Antibody Fv variants against a bacterial Sel1 repeat family protein

The target is a bacterial Sel1 repeat family protein: MKLQEFKKLLSASQPPQDFPLPLQALWYEAKGDWHHAHHLAQSAGDKAGAWVHAYLHRKEGDLSNAAYWYSRAGQTPPQSPLATEWEDITQALLQQHT

The starting Fv, with each chain numbered sequentially, is: VH: EVQLVQSGAEVKKPGSSVKVSCKASGGIFRDYAFSWVRQAPGQGLEWMGGINLFAELTNYAQKFQGRVTITADESTSTAYMELSSLRSEDTAVYYCARRGDSSGNSGGAYFSWGQGTLVTVSS VL: NFMLTQPHSVSESPGKTVTISCTRSSGNIEKNFVYWYQQRPGSAPTTVIYRNDKRPSGVPDRFSGSIDSSSNSASLTISGLKTEDEADYYCQSSDTGSLYLVFGGGTKLTVL

Modelled complex:
């Protein structure tokens, strides 16, 4: 699935339930539901979840906590705008998900 | 801090339309979600609808479905709300509000409110 | 869809503490953030609490927010009441994954 196809799913009432939790979290965050996105990313327990978790803390301005989760994800904290990071994470996770 | 500056007060006749503007300064405009909230004299706050610029989604309260149109112009950093088929009951102060600065600068996770626009509908 | 119910009015004396409740009719209140707005007569609302319990810069620490999952409610607590706290107070929340926002009916706080 390409990024633009994933963005079309944002018009639905919920994300595809068969998607990995990190992708579901990105769906909720794009809709403005940070709280639910945080719960899903936290529940994933993998590097993809840690990467989304880091993004969520950067978005809320908790930069020390974000730095911890970027390290757990094996990622360097980006200098890009948050919207660009959201797209970058989504594209990377979609490429990993068949 | 994001500042929201709304267009001036308007007097309208029943059956006409009004378009209220809300210019945002500070932050990255396309990262915002905007809400329009009105308040009739002596009444509470009533959500009319909103636009999520990032997700490119617009939602309207059922009460206003078909009469309200919410748009945005990124080039001018301005959100708009247009209400058609005006009635005397539409006399209210109309507020725009923005949820959070998603640029990461301050973690702006709360609404900033515009100053309000009084729309008076009278014959 | 859901409703947020607030008491219509509350009153208390200066220096005392008041608590304004906000009860959610359906769905779990802890799954979505609650916001609190203060509105003085003739003015736009201003945010006094965001994300359940956080204060914007410039809001005195005598304003606090809390969530009680057992009663499915949020509370705004104002300690050390001052006459300038006399205003209308609104809670606001949403549904999971929705842009649809719900405001409580508002509470008029009188400081006598």
């Amino acid at each position: 699935m390409k990024l633009q196809e994933f963005k079309k799913l944002l018009s639905a009432s919920q994300p595809p339930q068969d998607f990995p939790l990190p992708l579901q979290a990105l769906w909720y965050e794009a809709k403005g539901d940070w709280h639910h996105a945080h719960h899903l990313a936290q529940s994933a327990g993998d590097k993809a979840g840690a990467w989304v978790h880091a993004y969520l803390h950067r978005k809320e301005g908790d930069l020390s906590n974000a730095a911890y989760w970027y390290s757990r994800a094996g990622q360097t904290p980006p200098q890009s705008p948050l919207a660009t990071e959201w797209e970058d994470i989504t594209q990377a996770l979609l490429q990993q998900h068949t | 801090e994001v500042q929201l500056v709304q267009s001036g007060a308007e007097v309208k006749k029943p059956g006409s339309s009004v378009k209220v503007s809300c210019k945002a300064s500070g932050g990255i405009f396309r990262d915002y979600a905007f809400s329009w909230v009105r308040q009739a004299p002596g009444q509470g706050l009533e959500w009319m609808g909103g636009i999520n610029l990032f997700a490119e989604l617009t939602n309207y309260a059922q009460k206003f479905q078909g009469r309200v149109t919410i748009t945005a112009d990124e080039s001018t950093s301005t959100a708009y709300m247009e209400l058609s088929s005006l009635r005397s009951e539409d006399t209210a102060v109309y507020y725009c509000a923005r949820r959070g600065d998603s640029s990461g600068n301050s973690g702006g996770a709360y609404f900033s409110w515009g100053q309000g626009t009084l729309v008076t509908v009278s014959s | 869809n859901f409703m947020l119910t607030q008491p219509h009015s509350v009153s208390e004396s200066p220096g005392k503490t008041v608590t304004i409740s906000c009860t959610r009719s359906s769905g779990n209140i802890e799954k979505n953030f609650v916001y609190w707005y203060q509105q003085r007569p003739g003015s736009a609302p201003t945010t006094v609490i965001y994300r359940n319990d956080k204060r914007p810069s410039g809001v005195p620490d005598r304003f606090s927010g809390s969530i009680d999952s057992s009663s499915n409610s949020a509370s705004l607590t104002i300690s050390g009441l001052k006459t300038e706290d006399e205003a209308d107070y609104y809670c606001q929340s949403s549904d999971t994954g929705s842009l649809y926002l719900v405001f409580g009916g508002g509470t008029k706080l009188t400081v006598l």

All structures and binding effects described here are computed estimates that have yet to be tested by experiment.

1. Due to light-chain Thr96Arg, the predicted interaction is severely undermined. In the starting design, this CDR-L3 threonine rests against target Tyr28 and His36. With arginine, the Fv cannot be placed reliably on the target, suggesting that a long, charged side chain is a poor fit beside these rings. The starting design remains the incumbent.

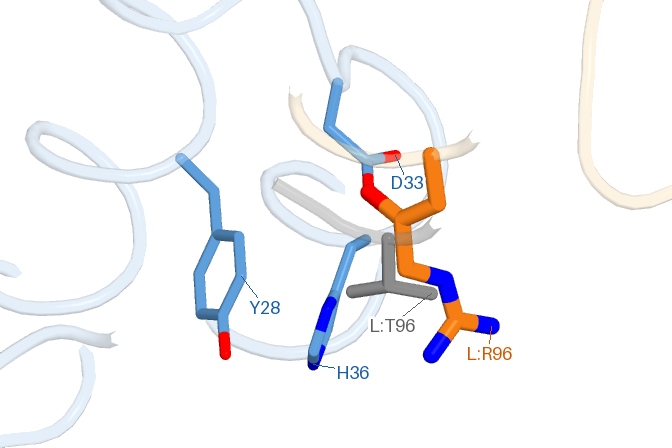
Light-chain Thr96Arg is shown with the old side chain in gray, the new one in orange, and target Tyr28, Asp33 and His36 in blue. Throughout, dashed lines are the polar contacts of just the one model drawn; some don't hold up in repeat predictions, and the text doesn't count them.

2. With heavy-chain Ser102Ala, predicted binding weakens. The CDR-H3 serine lies against target Lys59, while the alanine candidate has no dependable binding geometry. Only a hydroxyl is removed, so that polar group may help seat the loop.

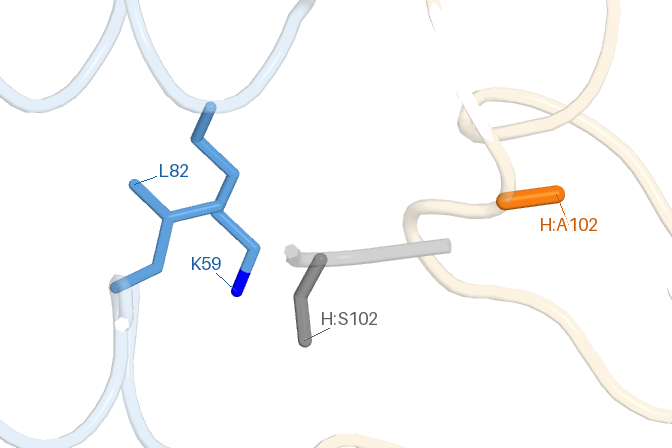
Heavy-chain Ser102Ala is overlaid on the earlier design's pose, with target Lys59 and Leu82.

3. Assessed with light-chain Arg51Trp, the binder is predicted to fall far short of the incumbent. The CDR-L2 arginine lies against target Trp34 and forms a salt bridge with target Glu60. Tryptophan offers a broad surface but no positive charge, which may explain why no well-defined complex emerges.

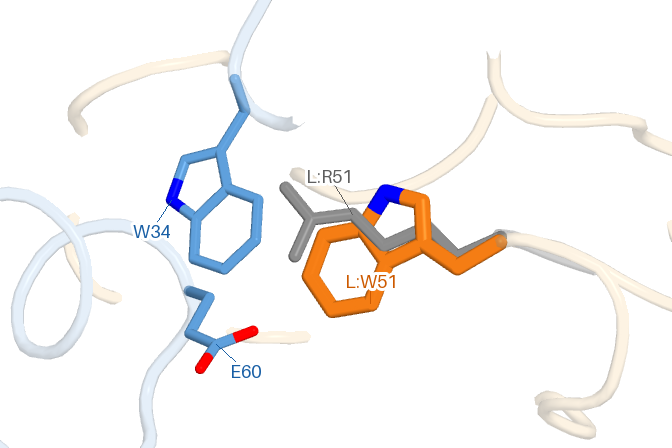
Light-chain Arg51Trp is overlaid on the earlier design's pose, with target Trp34 and Glu60.

4. The variant combining heavy-chain Phe54Tyr and light-chain Glu30Gly is predicted to bind far better and becomes the incumbent. In CDR-H2, tyrosine keeps the phenylalanine's packing against target Ala30, Ala83 and Trp86. It adds hydrogen bonds to target Glu29 and Lys59, and its backbone bonds to target Lys7. Light-chain position 30 loses its backbone hydrogen bond to target His35. Elsewhere, heavy-chain Asp31 bonds to the backbone of target Leu82, and heavy-chain Arg30 gains a salt bridge with target Glu87, though it also nears the like-charged Lys7. A hydroxyl plausibly suits this partly polar site, but neither mutation is tested alone.

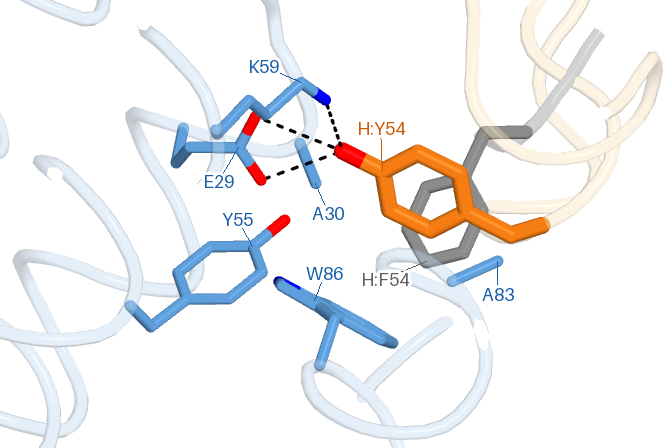
Heavy-chain Phe54Tyr is shown among target Glu29, Ala30, Tyr55, Lys59, Ala83 and Trp86.

5. Due to heavy-chain Tyr54Ser and light-chain Phe33His, the modelled interaction is greatly weakened. Serine lacks the ring that spans the site around target Trp86, while histidine puts a smaller, more polar ring where CDR-L1 meets target Trp34 and His35. The candidate has no reliable placement, and either change could be responsible.

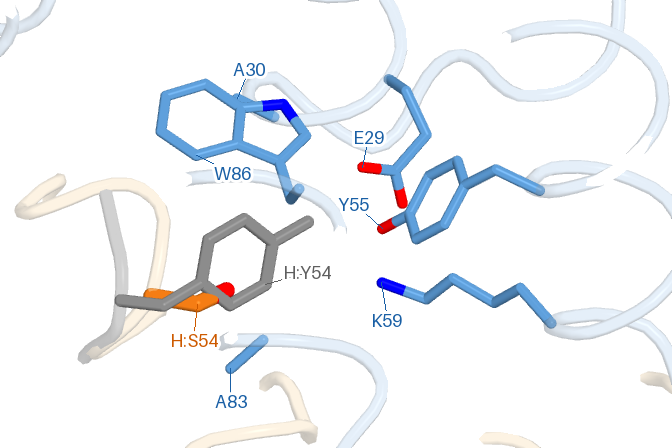
Heavy-chain Tyr54Ser is overlaid on the earlier design's pose, near target Glu29, Lys59 and Trp86.

6. With light-chain Gly97Ile, computed binding weakens sharply. The glycine backbone hydrogen-bonds to target Asp33, whereas isoleucine only grazes target Ser13. The Fv shifts, separating light-chain Thr96 from target His36, heavy-chain Tyr54 from target Ala30, and heavy-chain Leu57 from target Leu10. This part of CDR-L3 probably depends on glycine's small size or backbone freedom.

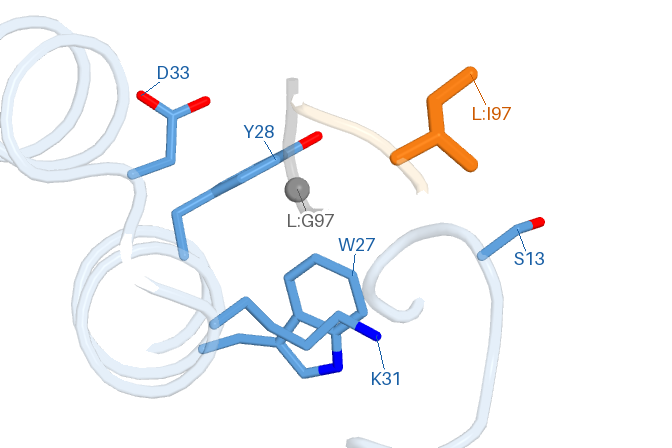
Light-chain Gly97Ile is shown with target Ser13, Trp27, Tyr28, Lys31 and Asp33.

7. Assessed with heavy-chain Ser106Lys, the binder is predicted to outperform the incumbent, and the mutation is carried forward. The CDR-H3 serine has no stable target contact. Lysine brushes target Glu60 and Gly61, and light-chain Arg51 gains packing against that glutamate. The direct contact is slight, so the benefit may come from bringing positive charge toward the acidic target loop containing Glu60 and Asp62.

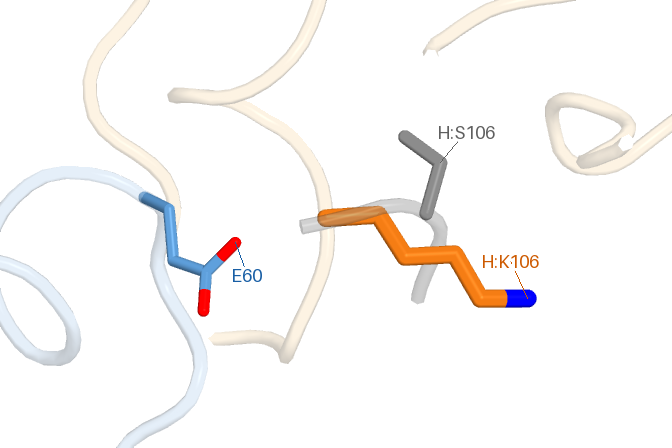
Heavy-chain Ser106Lys is shown with target Glu60.

8. The heavy-chain Tyr54Trp variant is expected to bind far worse and is dropped. Tryptophan packs against target Ala30, Ala83 and Trp86 and retains the backbone bond to target Lys7, but the hydrogen bonds to target Glu29 and Lys59 disappear. Heavy-chain Arg30 and Asp31 also lose contacts. Aromatic packing alone appears insufficient, and the larger ring may disturb neighbouring CDR-H1.

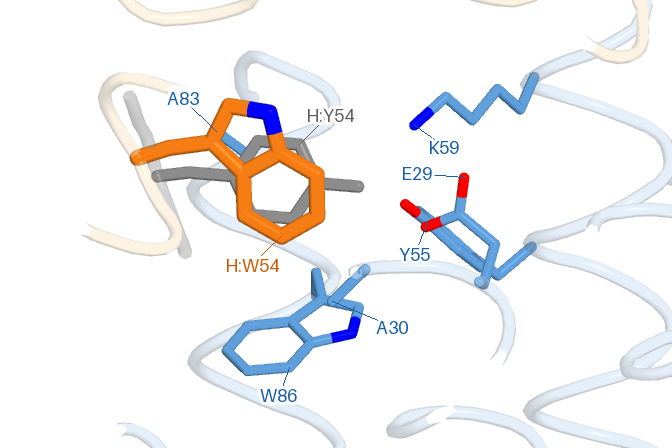
Heavy-chain Tyr54Trp is shown among target Glu29, Ala30, Tyr55, Lys59, Ala83 and Trp86.

9. Due to heavy-chain Asn105Ser and light-chain Gly97Asn, the predicted interaction is strongly undermined. Heavy-chain position 105 only skims the target loop around Glu60, before and after. Light-chain position 97 loses its backbone bond to target Asp33, and adjacent Thr96 leaves target His36. The resemblance to candidate 6 points toward the glycine replacement, although this pair does not isolate it.

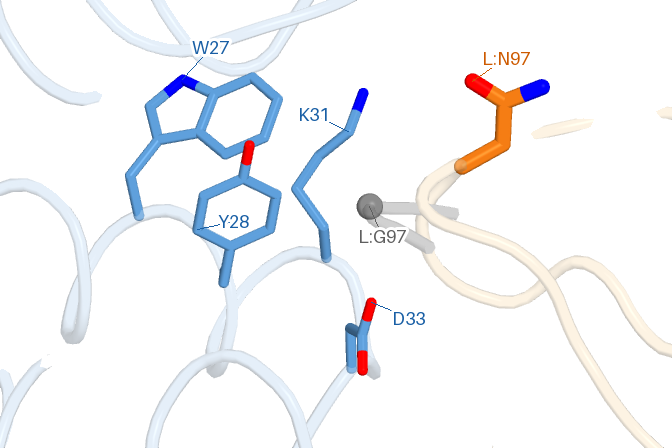
Light-chain Gly97Asn is shown with target Trp27, Tyr28, Lys31 and Asp33.

10. With heavy-chain Asn105Gln and light-chain Thr96Tyr, modelled binding weakens. Glutamine, like the asparagine it replaces, stays peripheral, now near target Gly61 and Leu63. Tyrosine exchanges the threonine's packing against target His36 for a glancing contact with target Asp33. This is consistent with light-chain position 96 favoring a compact residue, though both mutations may contribute.

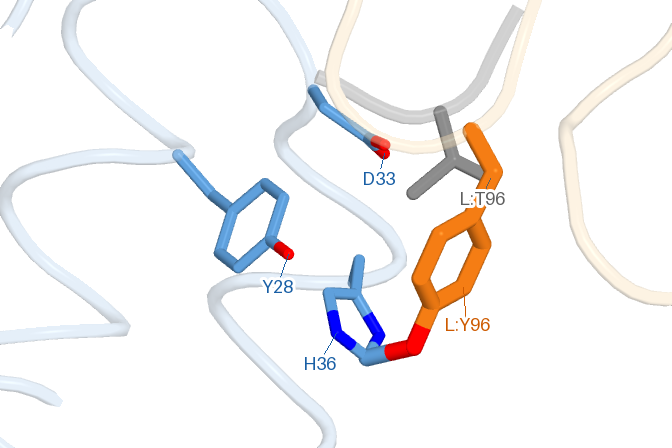
Light-chain Thr96Tyr is shown with target Tyr28, Asp33 and His36.

11. Assessed with heavy-chain Asp31Met and light-chain Arg51Met, the binder is predicted to underperform the incumbent by a wide margin. The aspartate lies against target Pro81 and Leu82 and hydrogen-bonds to the target backbone at Leu82 and Ala83, while the arginine pairs with target Glu60. No credible complex is obtained, perhaps because methionine can fill neither polar role.

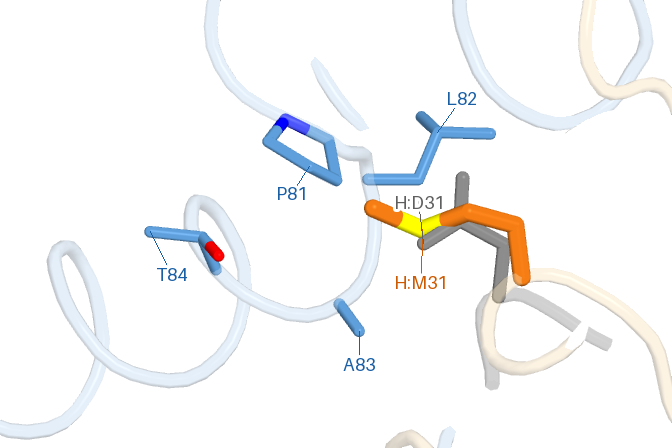
Heavy-chain Asp31Met is overlaid on the earlier design's pose, with target Pro81, Leu82, Ala83 and Thr84.

12. The light-chain Arg51Asn variant is computed to bind far worse and is discarded. Arginine contacts target Trp34 and Glu60, whereas the asparagine candidate's position on the target is uncertain. Asparagine is polar, but short and neutral. Together with the tryptophan and methionine results, this suggests that the site needs both reach and positive charge.

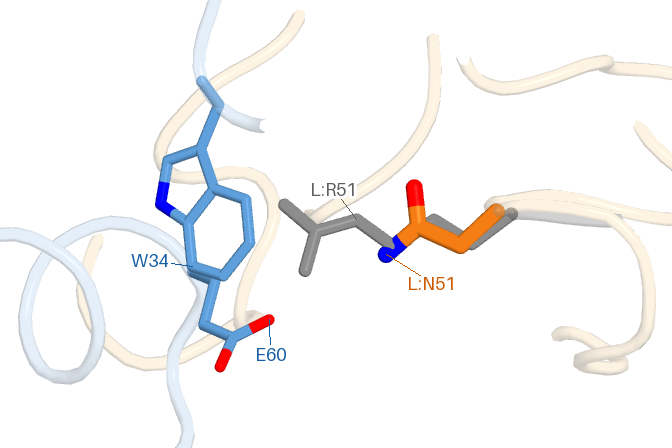
Light-chain Arg51Asn is overlaid on the earlier design's pose, with target Trp34 and Glu60.

13. Due to heavy-chain Glu56Thr, the modelled interaction is substantially undermined. The CDR-H2 glutamate hydrogen-bonds to target Gln4 and lies along target Lys7, forming a salt bridge with it. Threonine retains only a faint contact with that lysine, probably because it lacks the length and negative charge to engage this helix.

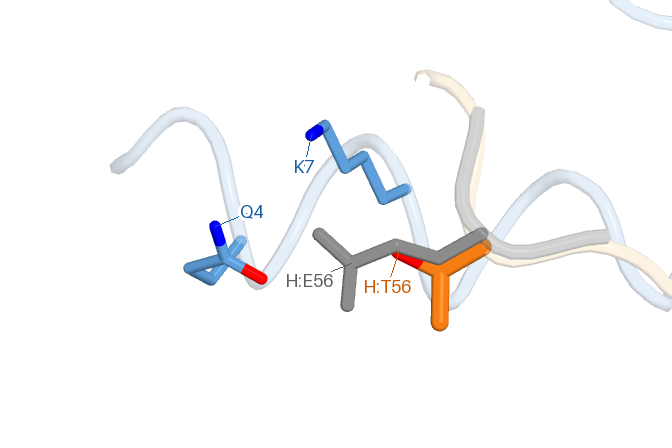
Heavy-chain Glu56Thr is shown with target Gln4 and Lys7.

14. With light-chain Asp95Phe and Gly97Phe, predicted binding falls steeply. Position 95 loses a marginal contact with target Asp33. The new Phe97 packs against target Tyr28, and its backbone bonds to target Lys31 instead of Asp33, but light-chain Thr96 again parts from target His36. The added aromatic contact apparently cannot compensate for disturbing CDR-L3.

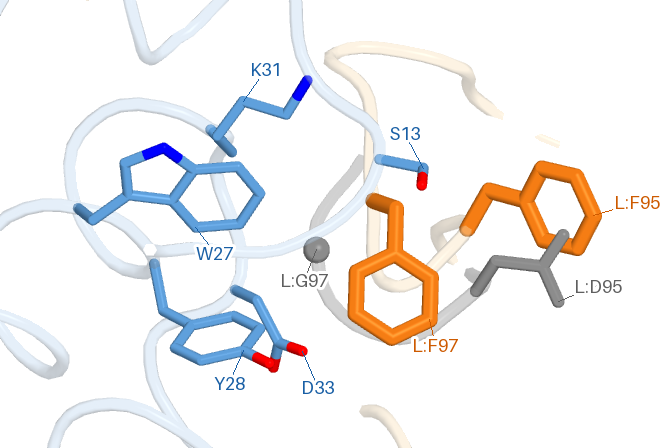
Light-chain Asp95Phe and Gly97Phe are shown with target Ser13, Trp27, Tyr28, Lys31 and Asp33.

15. Assessed with light-chain Leu99Phe, the binder is expected to outperform the incumbent and takes its place. Both side chains rest against target Lys31, and the leucine's backbone-to-backbone hydrogen bond with that residue is lost. A flat ring may cover the lysine's aliphatic stem better, but the contacts alone do not explain the gain.

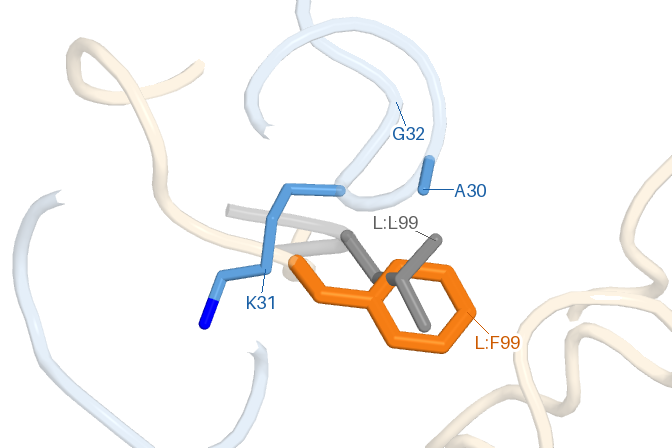
Light-chain Leu99Phe is shown with target Ala30, Lys31 and Gly32.

16. The variant with light-chain Asn32His and Gly97Asp is predicted to bind far worse and is rejected. The asparagine's tenuous contacts with target Asp33 and His35 vanish, as does the glycine's backbone bond to Asp33. The Fv moves, and heavy-chain Lys106 loses a salt bridge that it makes with target Asp62 in the incumbent. Repulsion from target Asp33 may contribute, although candidates with neutral replacements for the glycine also fare badly.

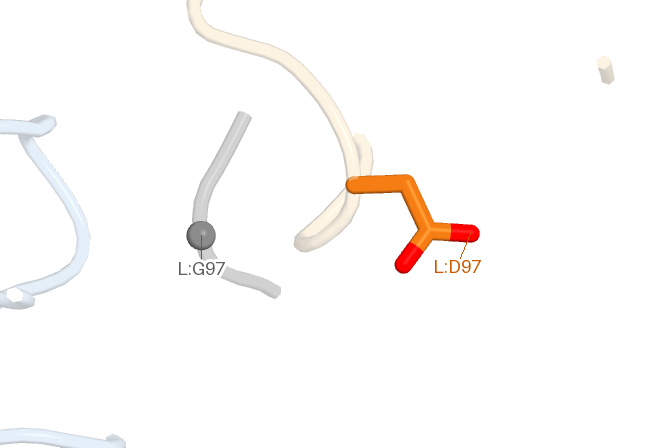
Light-chain Gly97Asp is shown with the old binder overlaid on the new pose and no target residue close enough to draw.

17. Due to heavy-chain Tyr54Arg, the computed interaction is severely impaired. Tyrosine combines packing against target Ala30, Ala83 and Trp86 with hydrogen bonds to target Glu29 and Lys59, whereas arginine yields no settled binding mode. It could in principle pair with the glutamate, but the missing ring and a like charge near the lysine probably outweigh that.

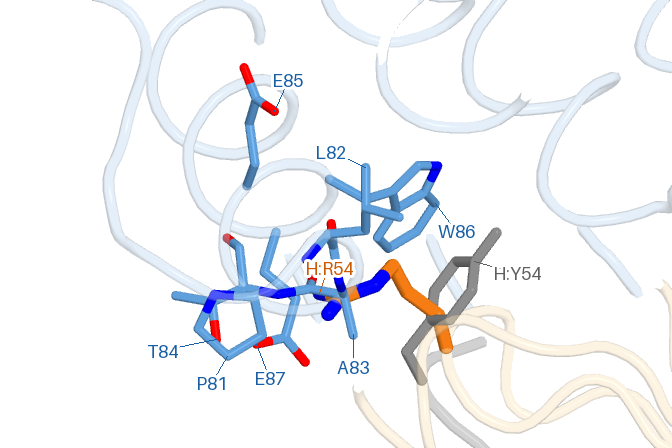
Heavy-chain Tyr54Arg is overlaid on the earlier design's pose, with target residues Pro81 through Glu87.

18. With heavy-chain Ser102Gly and light-chain Lys31Glu, predicted binding weakens greatly. In the incumbent, the serine hydrogen-bonds to the backbone of target Arg58, whereas glycine merely grazes target Gly61. Light-chain position 31 goes from a slight contact with target His35 to a backbone hydrogen bond. Losing the serine hydroxyl is a plausible cost, as in candidate 2, but the charge reversal may also matter.

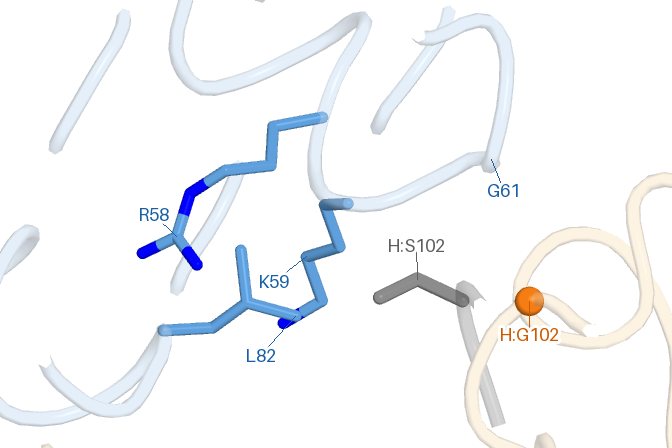
Heavy-chain Ser102Gly is shown with target Arg58, Lys59, Gly61 and Leu82.

The best design overall is candidate 15, which is predicted to bind far better than the starting Fv. It carries heavy-chain Phe54Tyr and Ser106Lys together with light-chain Glu30Gly and Leu99Phe.

Its sequence is: VH: EVQLVQSGAEVKKPGSSVKVSCKASGGIFRDYAFSWVRQAPGQGLEWMGGINLYAELTNYAQKFQGRVTITADESTSTAYMELSSLRSEDTAVYYCARRGDSSGNKGGAYFSWGQGTLVTVSS VL: NFMLTQPHSVSESPGKTVTISCTRSSGNIGKNFVYWYQQRPGSAPTTVIYRNDKRPSGVPDRFSGSIDSSSNSASLTISGLKTEDEADYYCQSSDTGSFYLVFGGGTKLTVL

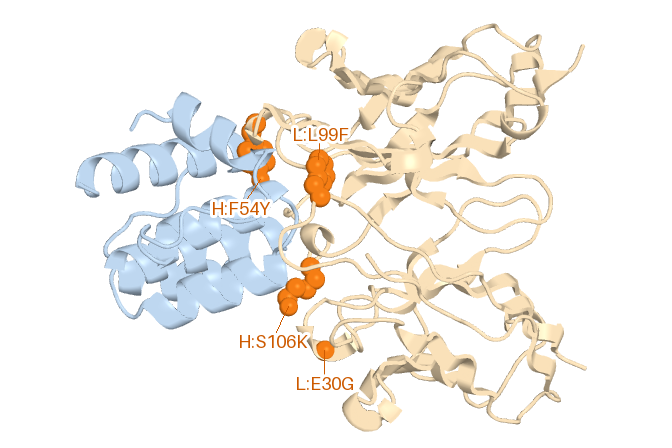
The final complex is shown with the target in pale blue, the binder in pale orange, and side chains that differ from the start as orange spheres.

On the heavy chain, the predictions favor tyrosine at position 54, where a ring packs against target Ala30, Ala83 and Trp86 and a hydroxyl reaches target Glu29 and Lys59. They also favor matched charges, with heavy-chain Glu56 facing target Lys7 and heavy-chain Lys106 facing target Glu60 and Asp62. Short polar side chains suit the target's exposed backbone, as with heavy-chain Ser102 and, less certainly, Asp31.

On the light chain, the predictions favor Arg51 against target Trp34 and Glu60, a compact Thr96 against target His36, Gly97 beside target Asp33, and an aromatic Phe99 against target Lys31. Light-chain Gly30 and Phe33 are supported only by paired mutations. The changes they disfavor are neutralizing the salt bridges of light-chain Arg51 or heavy-chain Glu56, adding bulk at light-chain positions 96 and 97, removing the hydroxyl of heavy-chain Ser102, and replacing heavy-chain Tyr54 with a residue that supplies only its packing or only its polarity.